# Designing a nanobody against a Bacteroides DUF4248 protein

The target is a DUF4248 domain-containing protein from Bacteroides: MDEEFKIRVYAKVELAQLYSPYLTPEGALRKLQKWIRRNPSLSRELYRGPEGKNEQAFSKRQVELLTRYLDTP

The starting nanobody, numbered sequentially rather than by an antibody scheme, is: QVQLQESGGGLVQPGGSLRLSCAASGSTFPIGRMGWYRQVPGKERELVATISVGGYRRFADSARGRFTISRGNAKNTVYLQMNNLKPEDTAVYYCWSREMNADAERTWGQGTQVTVSS

Here is the predicted structure of the unmutated complex.
Amino acid sequence: MDEEFKIRVYAKVELAQLYSPYLTPEGALRKLQKWIRRNPSLSRELYRGPEGKNEQAFSKRQVELLTRYLDTP
Amino acid sequence: QVQLQESGGGLVQPGGSLRLSCAASGSTFPIGRMGWYRQVPGKERELVATISVGGYRRFADSARGRFTISRGNAKNTVYLQMNNLKPEDTAVYYCWSREMNADAERTWGQGTQVTVSS
């Protein structure tokens, strides 16, 4: 099934489930965060901006960065 | 630099099956999306199928329902199972992959020939 992915603000669990649709919201988020930590360049760029590390949503900027590294879900 | 090695091509009769494999090596970053394109001489490469790091799959219309794609993340290997093959599927099949890096572009394998003929 092909679905067009939009670059916009996402709740972190929302985006994580798009990448891992068969996991719980919490499990999907843990998996996404593990991929981020395994990529130092992504982790550095993701948290370089004004966005707080503990916010519940990824900004549009952060979503764009994630898709550049991980492709669209 | 990433290097991709395809295998599993060959000659098969119409209605037959083949399984292609492609292993990635030499990567500096984790391997992200992997997939397959194919090319008939004199035509542009066309998408066959892709699979994301999370296992999300996409297929060209010509492949949907007949082909499946999977990957083994531990070995950075992608597989294409091709069933009910038709003469129209005859092509060179190219594996591709992309590293999880902002500047990464797709890397291509050398290709493996698939020929479907009676």

None of these binders has been made or tested; all structures and binding effects are computed.

## 1. V53A, G54L and R58D

The starting design is our reference. In its CDR2, V53 packs against the target's W35, G54 grazes Y19, and R58 hydrogen-bonds to the backbone of P73. Is a mutant with V53A, G54L and R58D a poorer binder?

Yes, it is predicted to be poorer, and it has no reliable pose. Reduced packing, crowding or the reversed charge could each be responsible.

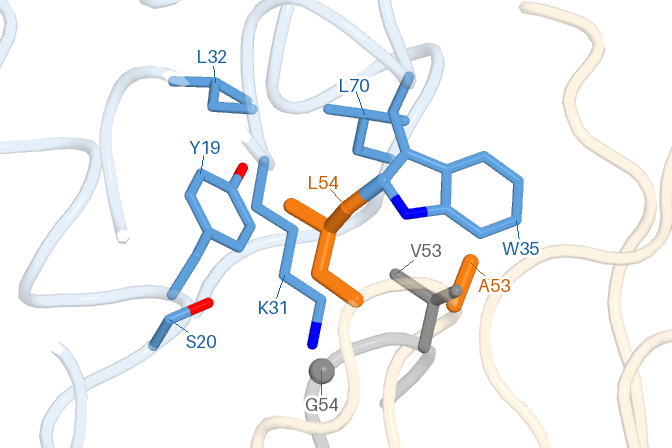
G54L and V53A near the target's Y19, W35 and L70, with old side chains gray, new ones orange and target residues blue. Throughout, dashed lines are the polar contacts of just the one model drawn; the text goes by what most predictions agree on, which may be fewer bonds.

## 2. A102S

A102, in the binder's CDR3, rests against the target's Y69. Does A102S make a better, worse or equivalent binder?

An equivalent one, by prediction, so the reference stays. The pose is uncertain, but serine is close to alanine in size, which may explain the tolerance.

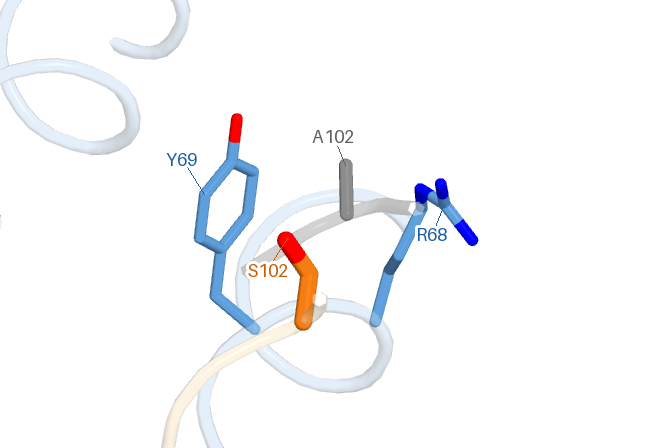
A102S beside the target's R68 and Y69.

## 3. R98W

The binder's R98, in CDR3, forms a salt bridge with the target's D71 and a hydrogen bond to the backbone of R68. Does R98W make the nanobody a weaker binder?

Yes, weaker in the model, with no dependable pose. Tryptophan is bulky and uncharged, so it probably cannot replace arginine beside an aspartate.

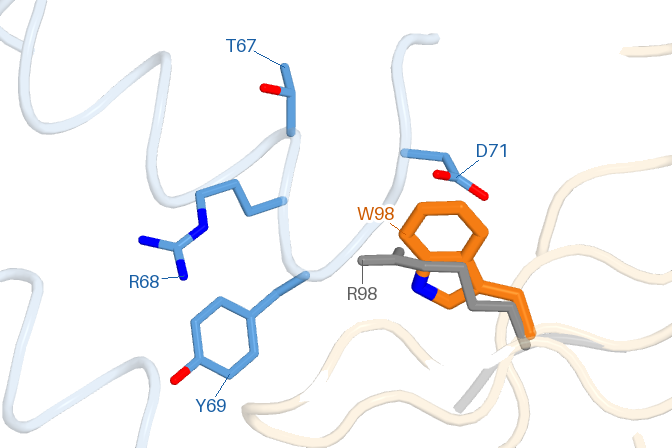
R98W laid onto the earlier pose, near the target's R68, Y69 and D71.

## 4. P30R, R98K and M100R

P30, in CDR1, brushes the target's W35 and R38. In CDR3, R98 pairs with D71, while M100 packs on W35 and L70 and bonds to N39 through its backbone. Do P30R, R98K and M100R together weaken the interaction?

Yes, it is predicted to weaken, and the mutant cannot be placed confidently. Putting charges against a hydrophobic patch is a plausible cause, though no swap is isolated.

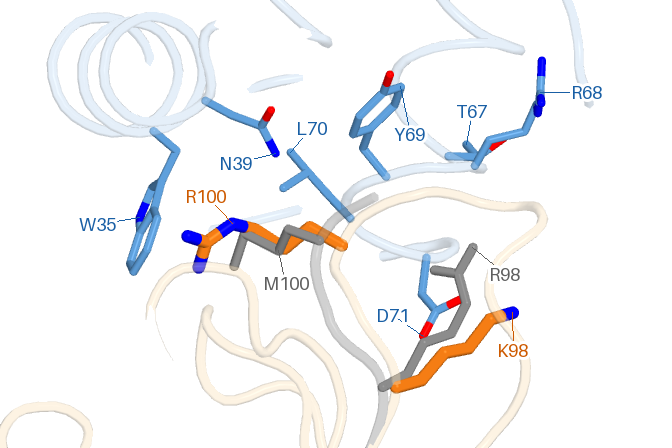
M100R and R98K laid onto the earlier pose, near the target's W35, N39, L70 and D71.

## 5. D103E

The binder's D103, in CDR3, has no lasting contact with the target. What does D103E do to the strength of the complex?

Nothing notable is predicted. Glutamate keeps the charge and likewise stays out of the interface. Elsewhere, the binder's N101 gains a backbone hydrogen bond with the target's Y69, and R33 in CDR1 stops packing on D71. The reference is unchanged.

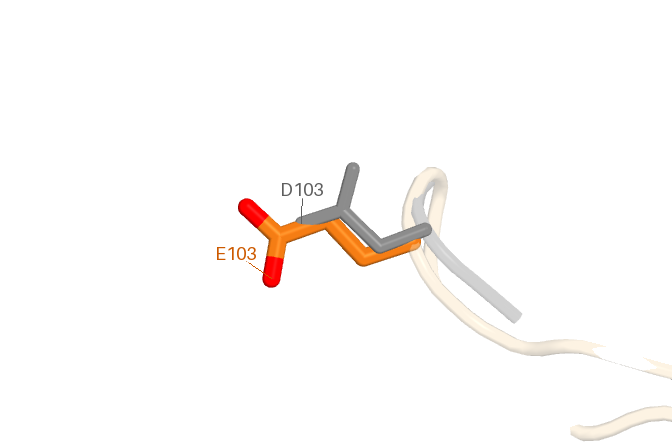
D103E with the old binder laid onto the new pose, and no target residue close enough to draw.

## 6. Y56N, A102P and D103S

Y56, in CDR2, only skims the target's M1 and P73. The binder's A102 lies on Y69, and D103 has no steady partner. Is binding diminished with Y56N, A102P and D103S?

No, predicted binding is about the same, and the swaps are not kept. The binder's N56 packs on the target's P21, P102 touches both R68 and Y69, and S103 stays free. Added contacts need not bring a gain.

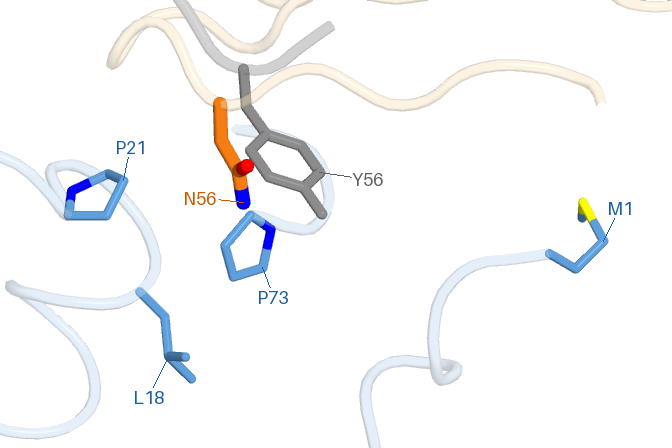
Y56N near the target's M1, L18, P21 and P73.

## 7. V53I

The binder's V53 sits against the target's W35. Is the V53I mutant a poorer binder than the reference?

No, it is modelled as equivalent, and valine stays. Isoleucine reaches the target's Y19 as well as W35, while the binder's R33 loses its packing on D71. Either branched hydrophobic side chain seems to suit these aromatic rings.

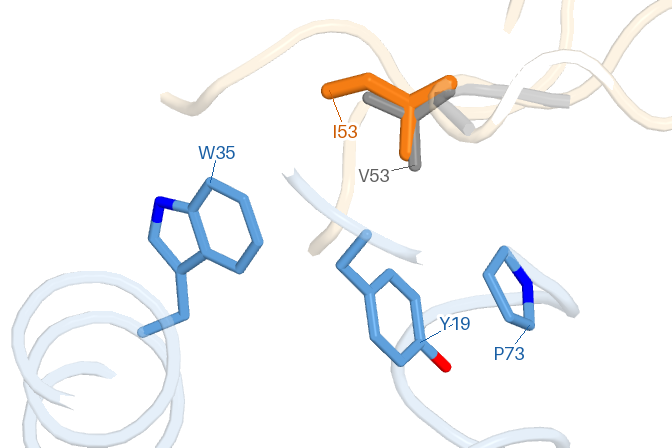
V53I near the target's Y19, W35 and P73, with the old binder laid onto the new pose.

## 8. G54L

The binder's G54 makes glancing contact with the target's Y19. Is G54L alone better, worse or equivalent?

Worse, the prediction says, and no clear pose emerges. Leucine may crowd the target, or the loop may need glycine's backbone freedom. This swap could account for the first mutant's loss, which leaves V53A and R58D unjudged.

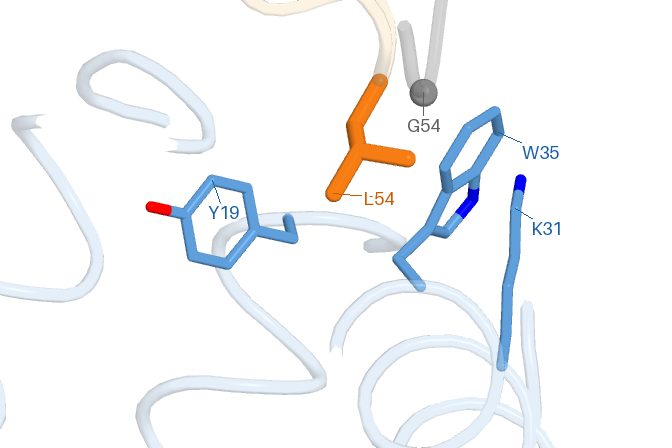
G54L near the target's Y19, K31 and W35.

## 9. Y56W

The binder's Y56 lightly touches the target's M1 and P73. Does Y56W make a weaker binder?

No, computed binding is essentially unchanged, though the pose is doubtful. A larger ring appears to offer nothing here, and the starting design remains the reference.

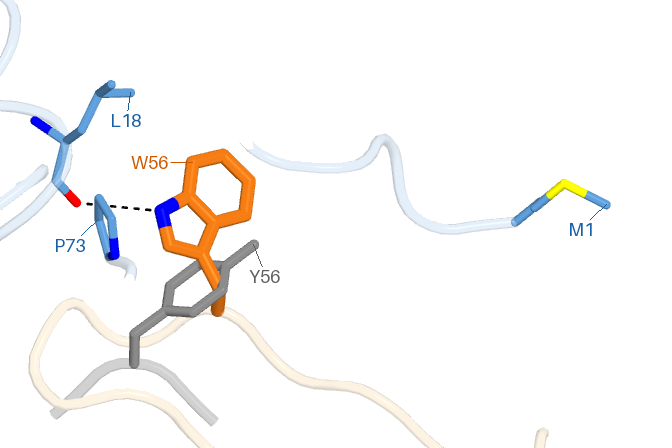
Y56W near the target's M1, L18 and P73.

## 10. Y56I, R57T and R98I

In CDR2, Y56 skims the target's M1 and P73, and R57 has no steady contact. In CDR3, R98 bonds to D71 and the R68 backbone. Do Y56I, R57T and R98I weaken the interaction?

No, it is predicted to tighten, and this mutant becomes the reference. I56 packs on the target's P21, while T57 and I98 have no stable partners. The binder's N101 gains a backbone bond with Y69, and R33 stops packing on D71. The CDR2 changes may outweigh the lost salt bridge, but no single swap can be credited.

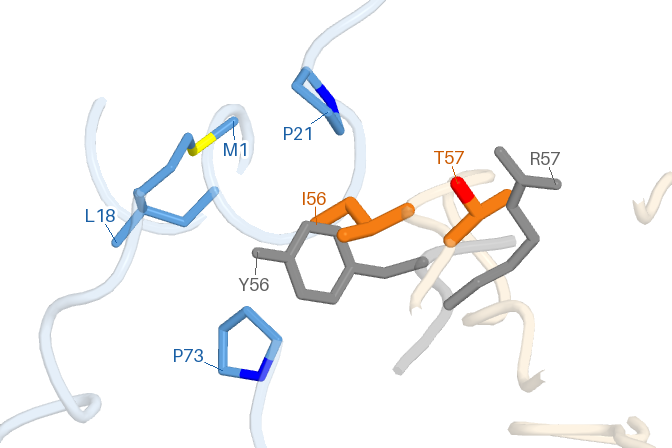
Y56I and R57T near the target's M1, L18, P21 and P73.

## 11. V53G, E99Q and A102G

The binder's V53 packs on the target's W35, while in CDR3, E99 grazes Y69 and A102 packs against it. What do V53G, E99Q and A102G do to the complex?

They are predicted to weaken it greatly, leaving no trustworthy pose. The glycines remove packing surface and may loosen both loops, although E99Q could also contribute.

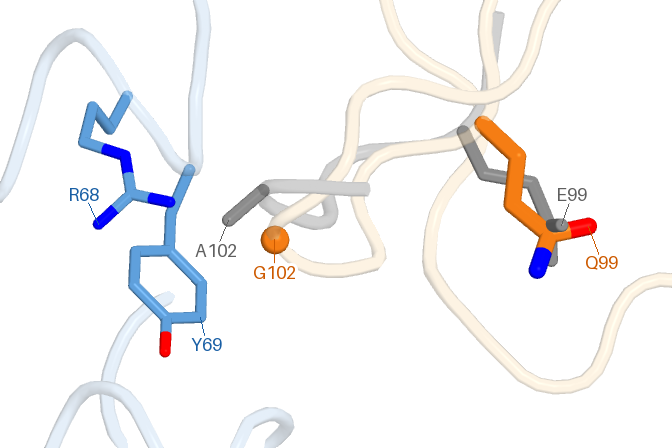
A102G and E99Q laid onto the earlier pose, beside the target's R68 and Y69.

## 12. N101S

The binder's N101, in CDR3, shares a backbone-to-backbone hydrogen bond with the target's Y69. Is binding diminished by N101S?

Yes, predicted binding drops, and the pose becomes uncertain. Serine can make the same backbone bond, so that contact does not explain the loss.

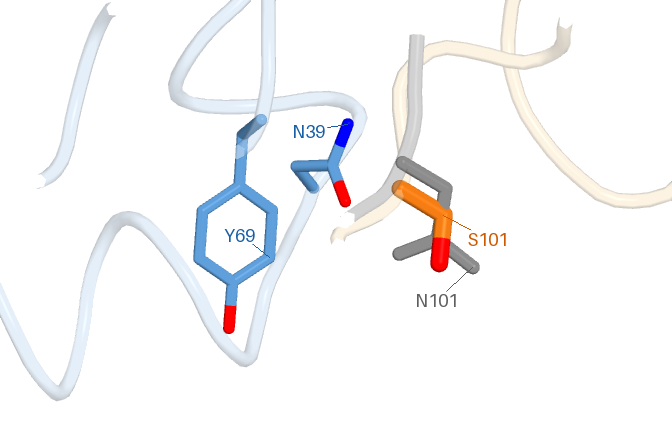
N101S near the target's N39 and Y69.

## 13. I98R

The reference's I98 has no steady contact with the target. Is the I98R mutant a poorer binder?

No, it is predicted to be far better, and it becomes the reference. R98 regains its salt bridge with the target's D71. The binder's P30 now packs on W35, R33 hydrogen-bonds to T72, and S52 bonds to the P73 backbone, although I56 leaves P21.

Arginine's charge and reach probably help seat the whole interface. The earlier gain therefore seems to have come from Y56I, R57T or both, in spite of R98I.

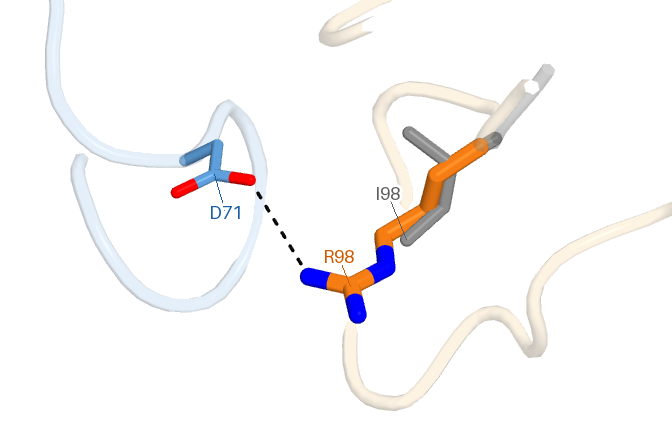
I98R beside the target's D71.

## 14. N101S

In this reference, the binder's N101 hydrogen-bonds to the target's N39 as well as to the Y69 backbone. Is N101S better, worse or equivalent here?

Worse, according to the model. Serine keeps the backbone bond but loses N39, perhaps because it is too short. The binder's P30, S52 and V53 also lose their respective contacts with W35, P73 and Y19. New contacts from R33 to P73, I56 to P21 and R98 to R68 apparently do not compensate.

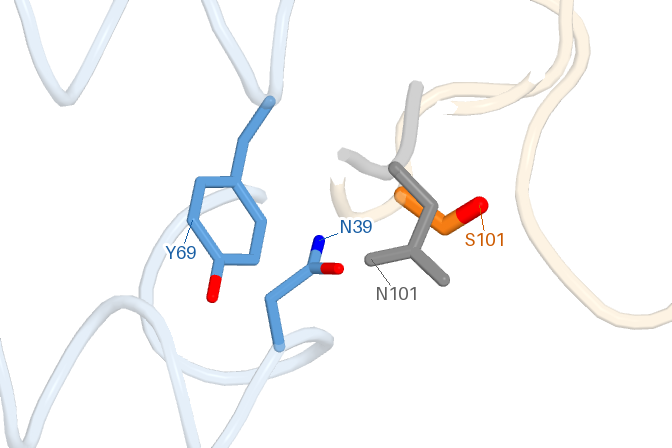
N101S beside the target's N39 and Y69.

## 15. S52T

S52, in CDR2, hydrogen-bonds to the backbone of the target's P73. Does S52T make a weaker binder?

No, a stronger one is predicted, and it takes over as the reference. T52 packs on P73 instead of bonding to it, and the binder's R33 loses its bond to the T72 backbone. Threonine's extra methyl group plausibly suits the nonpolar proline ring.

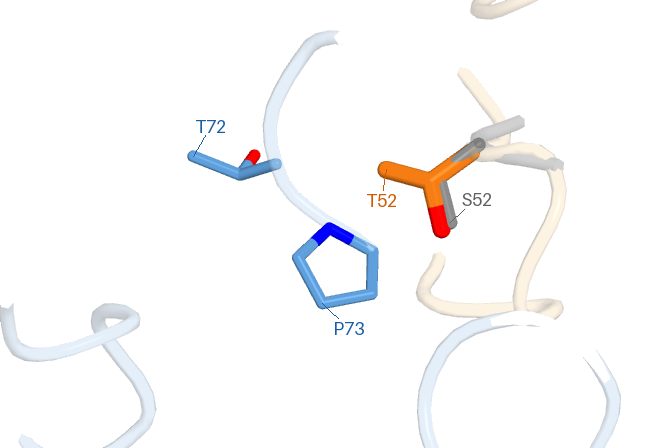
S52T near the target's T72 and P73.

## 16. R33N, T52M and M100Y

The binder's R33 forms a salt bridge with the target's D71 and a hydrogen bond with T72. T52 rests on P73, and M100 on W35 and L70. Do R33N, T52M and M100Y weaken the interaction?

Yes, the predicted loss is large, and no convincing pose remains. Asparagine gives up the charge, and the other swaps may overfill their sites, but their shares cannot be separated.

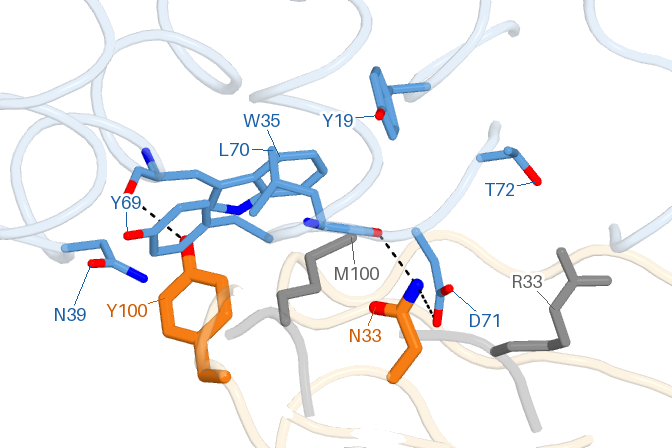
M100Y and R33N near the target's W35, L70, D71 and T72.

## 17. N101S

With T52 in place, the binder's N101 still bonds to the target's N39 and the Y69 backbone. What does N101S do to this complex?

It weakens it in the prediction. The backbone bond survives and the binder's P30 gains packing on R38, but the N39 bond goes. Serine has now fared worse in three backgrounds, one without a steady N39 bond, so asparagine may also help shape the loop.

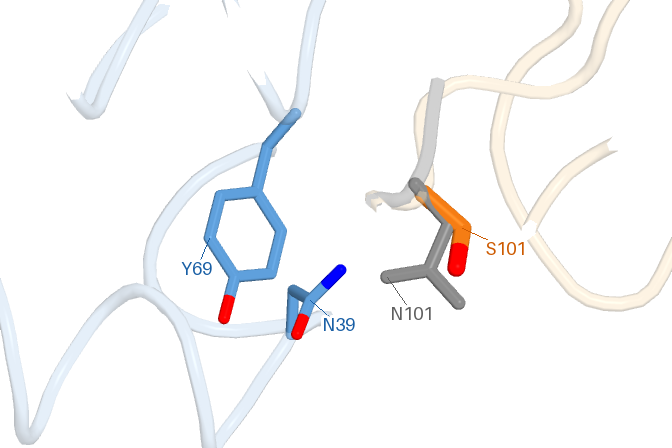
N101S with the target's N39 and Y69.

## 18. A102G

The binder's A102 packs against the target's Y69. Is binding diminished by A102G alone?

Yes, it is predicted to fall. Glycine trades that packing for a backbone hydrogen bond with Y69, and the backbone of the binder's T28 bonds to R38. Since serine was tolerated, as was proline alongside other swaps, the position probably needs a small side chain for packing or loop restraint.

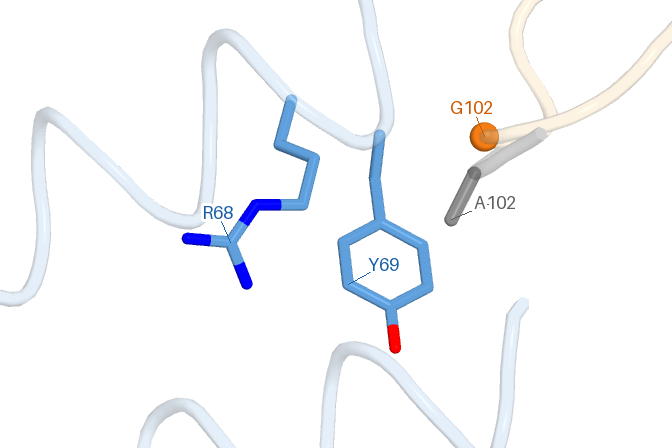
A102G beside the target's R68 and Y69.

## What this target wants from a binder

The best design overall carries S52T, Y56I and R57T. It is predicted to bind far better than the start, with a moderately confident interface.

Its sequence is: QVQLQESGGGLVQPGGSLRLSCAASGSTFPIGRMGWYRQVPGKERELVATITVGGITRFADSARGRFTISRGNAKNTVYLQMNNLKPEDTAVYYCWSREMNADAERTWGQGTQVTVSS

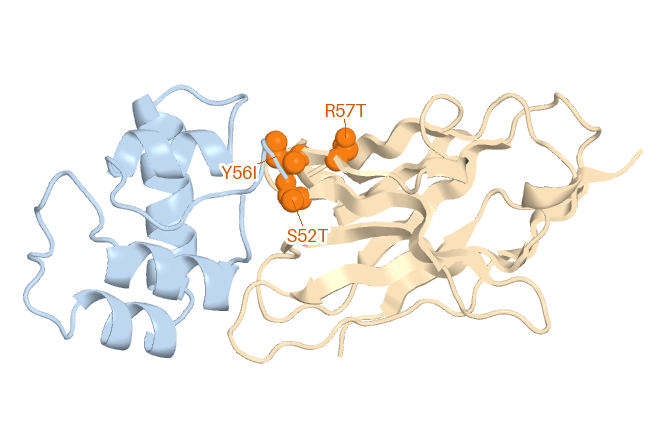
The final complex, with the target pale blue, the binder pale orange and the changed side chains as orange spheres.

The predictions favor hydrophobic cover for the target's W35, supplied by the binder's P30, V53 and M100. V53 also reaches Y19, and M100 reaches L70. The target's P73 prefers threonine to serine at binder position 52.

They also favor arginines near the target's D71. In the final model, the binder's R33 holds the salt bridge and bonds to T72, while R98 bonds to the R68 backbone. Asparagine at binder position 101 links the target's N39 and Y69, with F29 packing on N39 and A102 on Y69. I56 and T57 are favored as a pair, though their final contacts do not explain why.

The swaps to avoid, on these predictions, are leucine at 54, tryptophan or isoleucine at 98, serine at 101 and glycine at 102. Changes at 30, 33 and 100 fared poorly, but were only tried in combination, so they call for caution rather than a firm rule.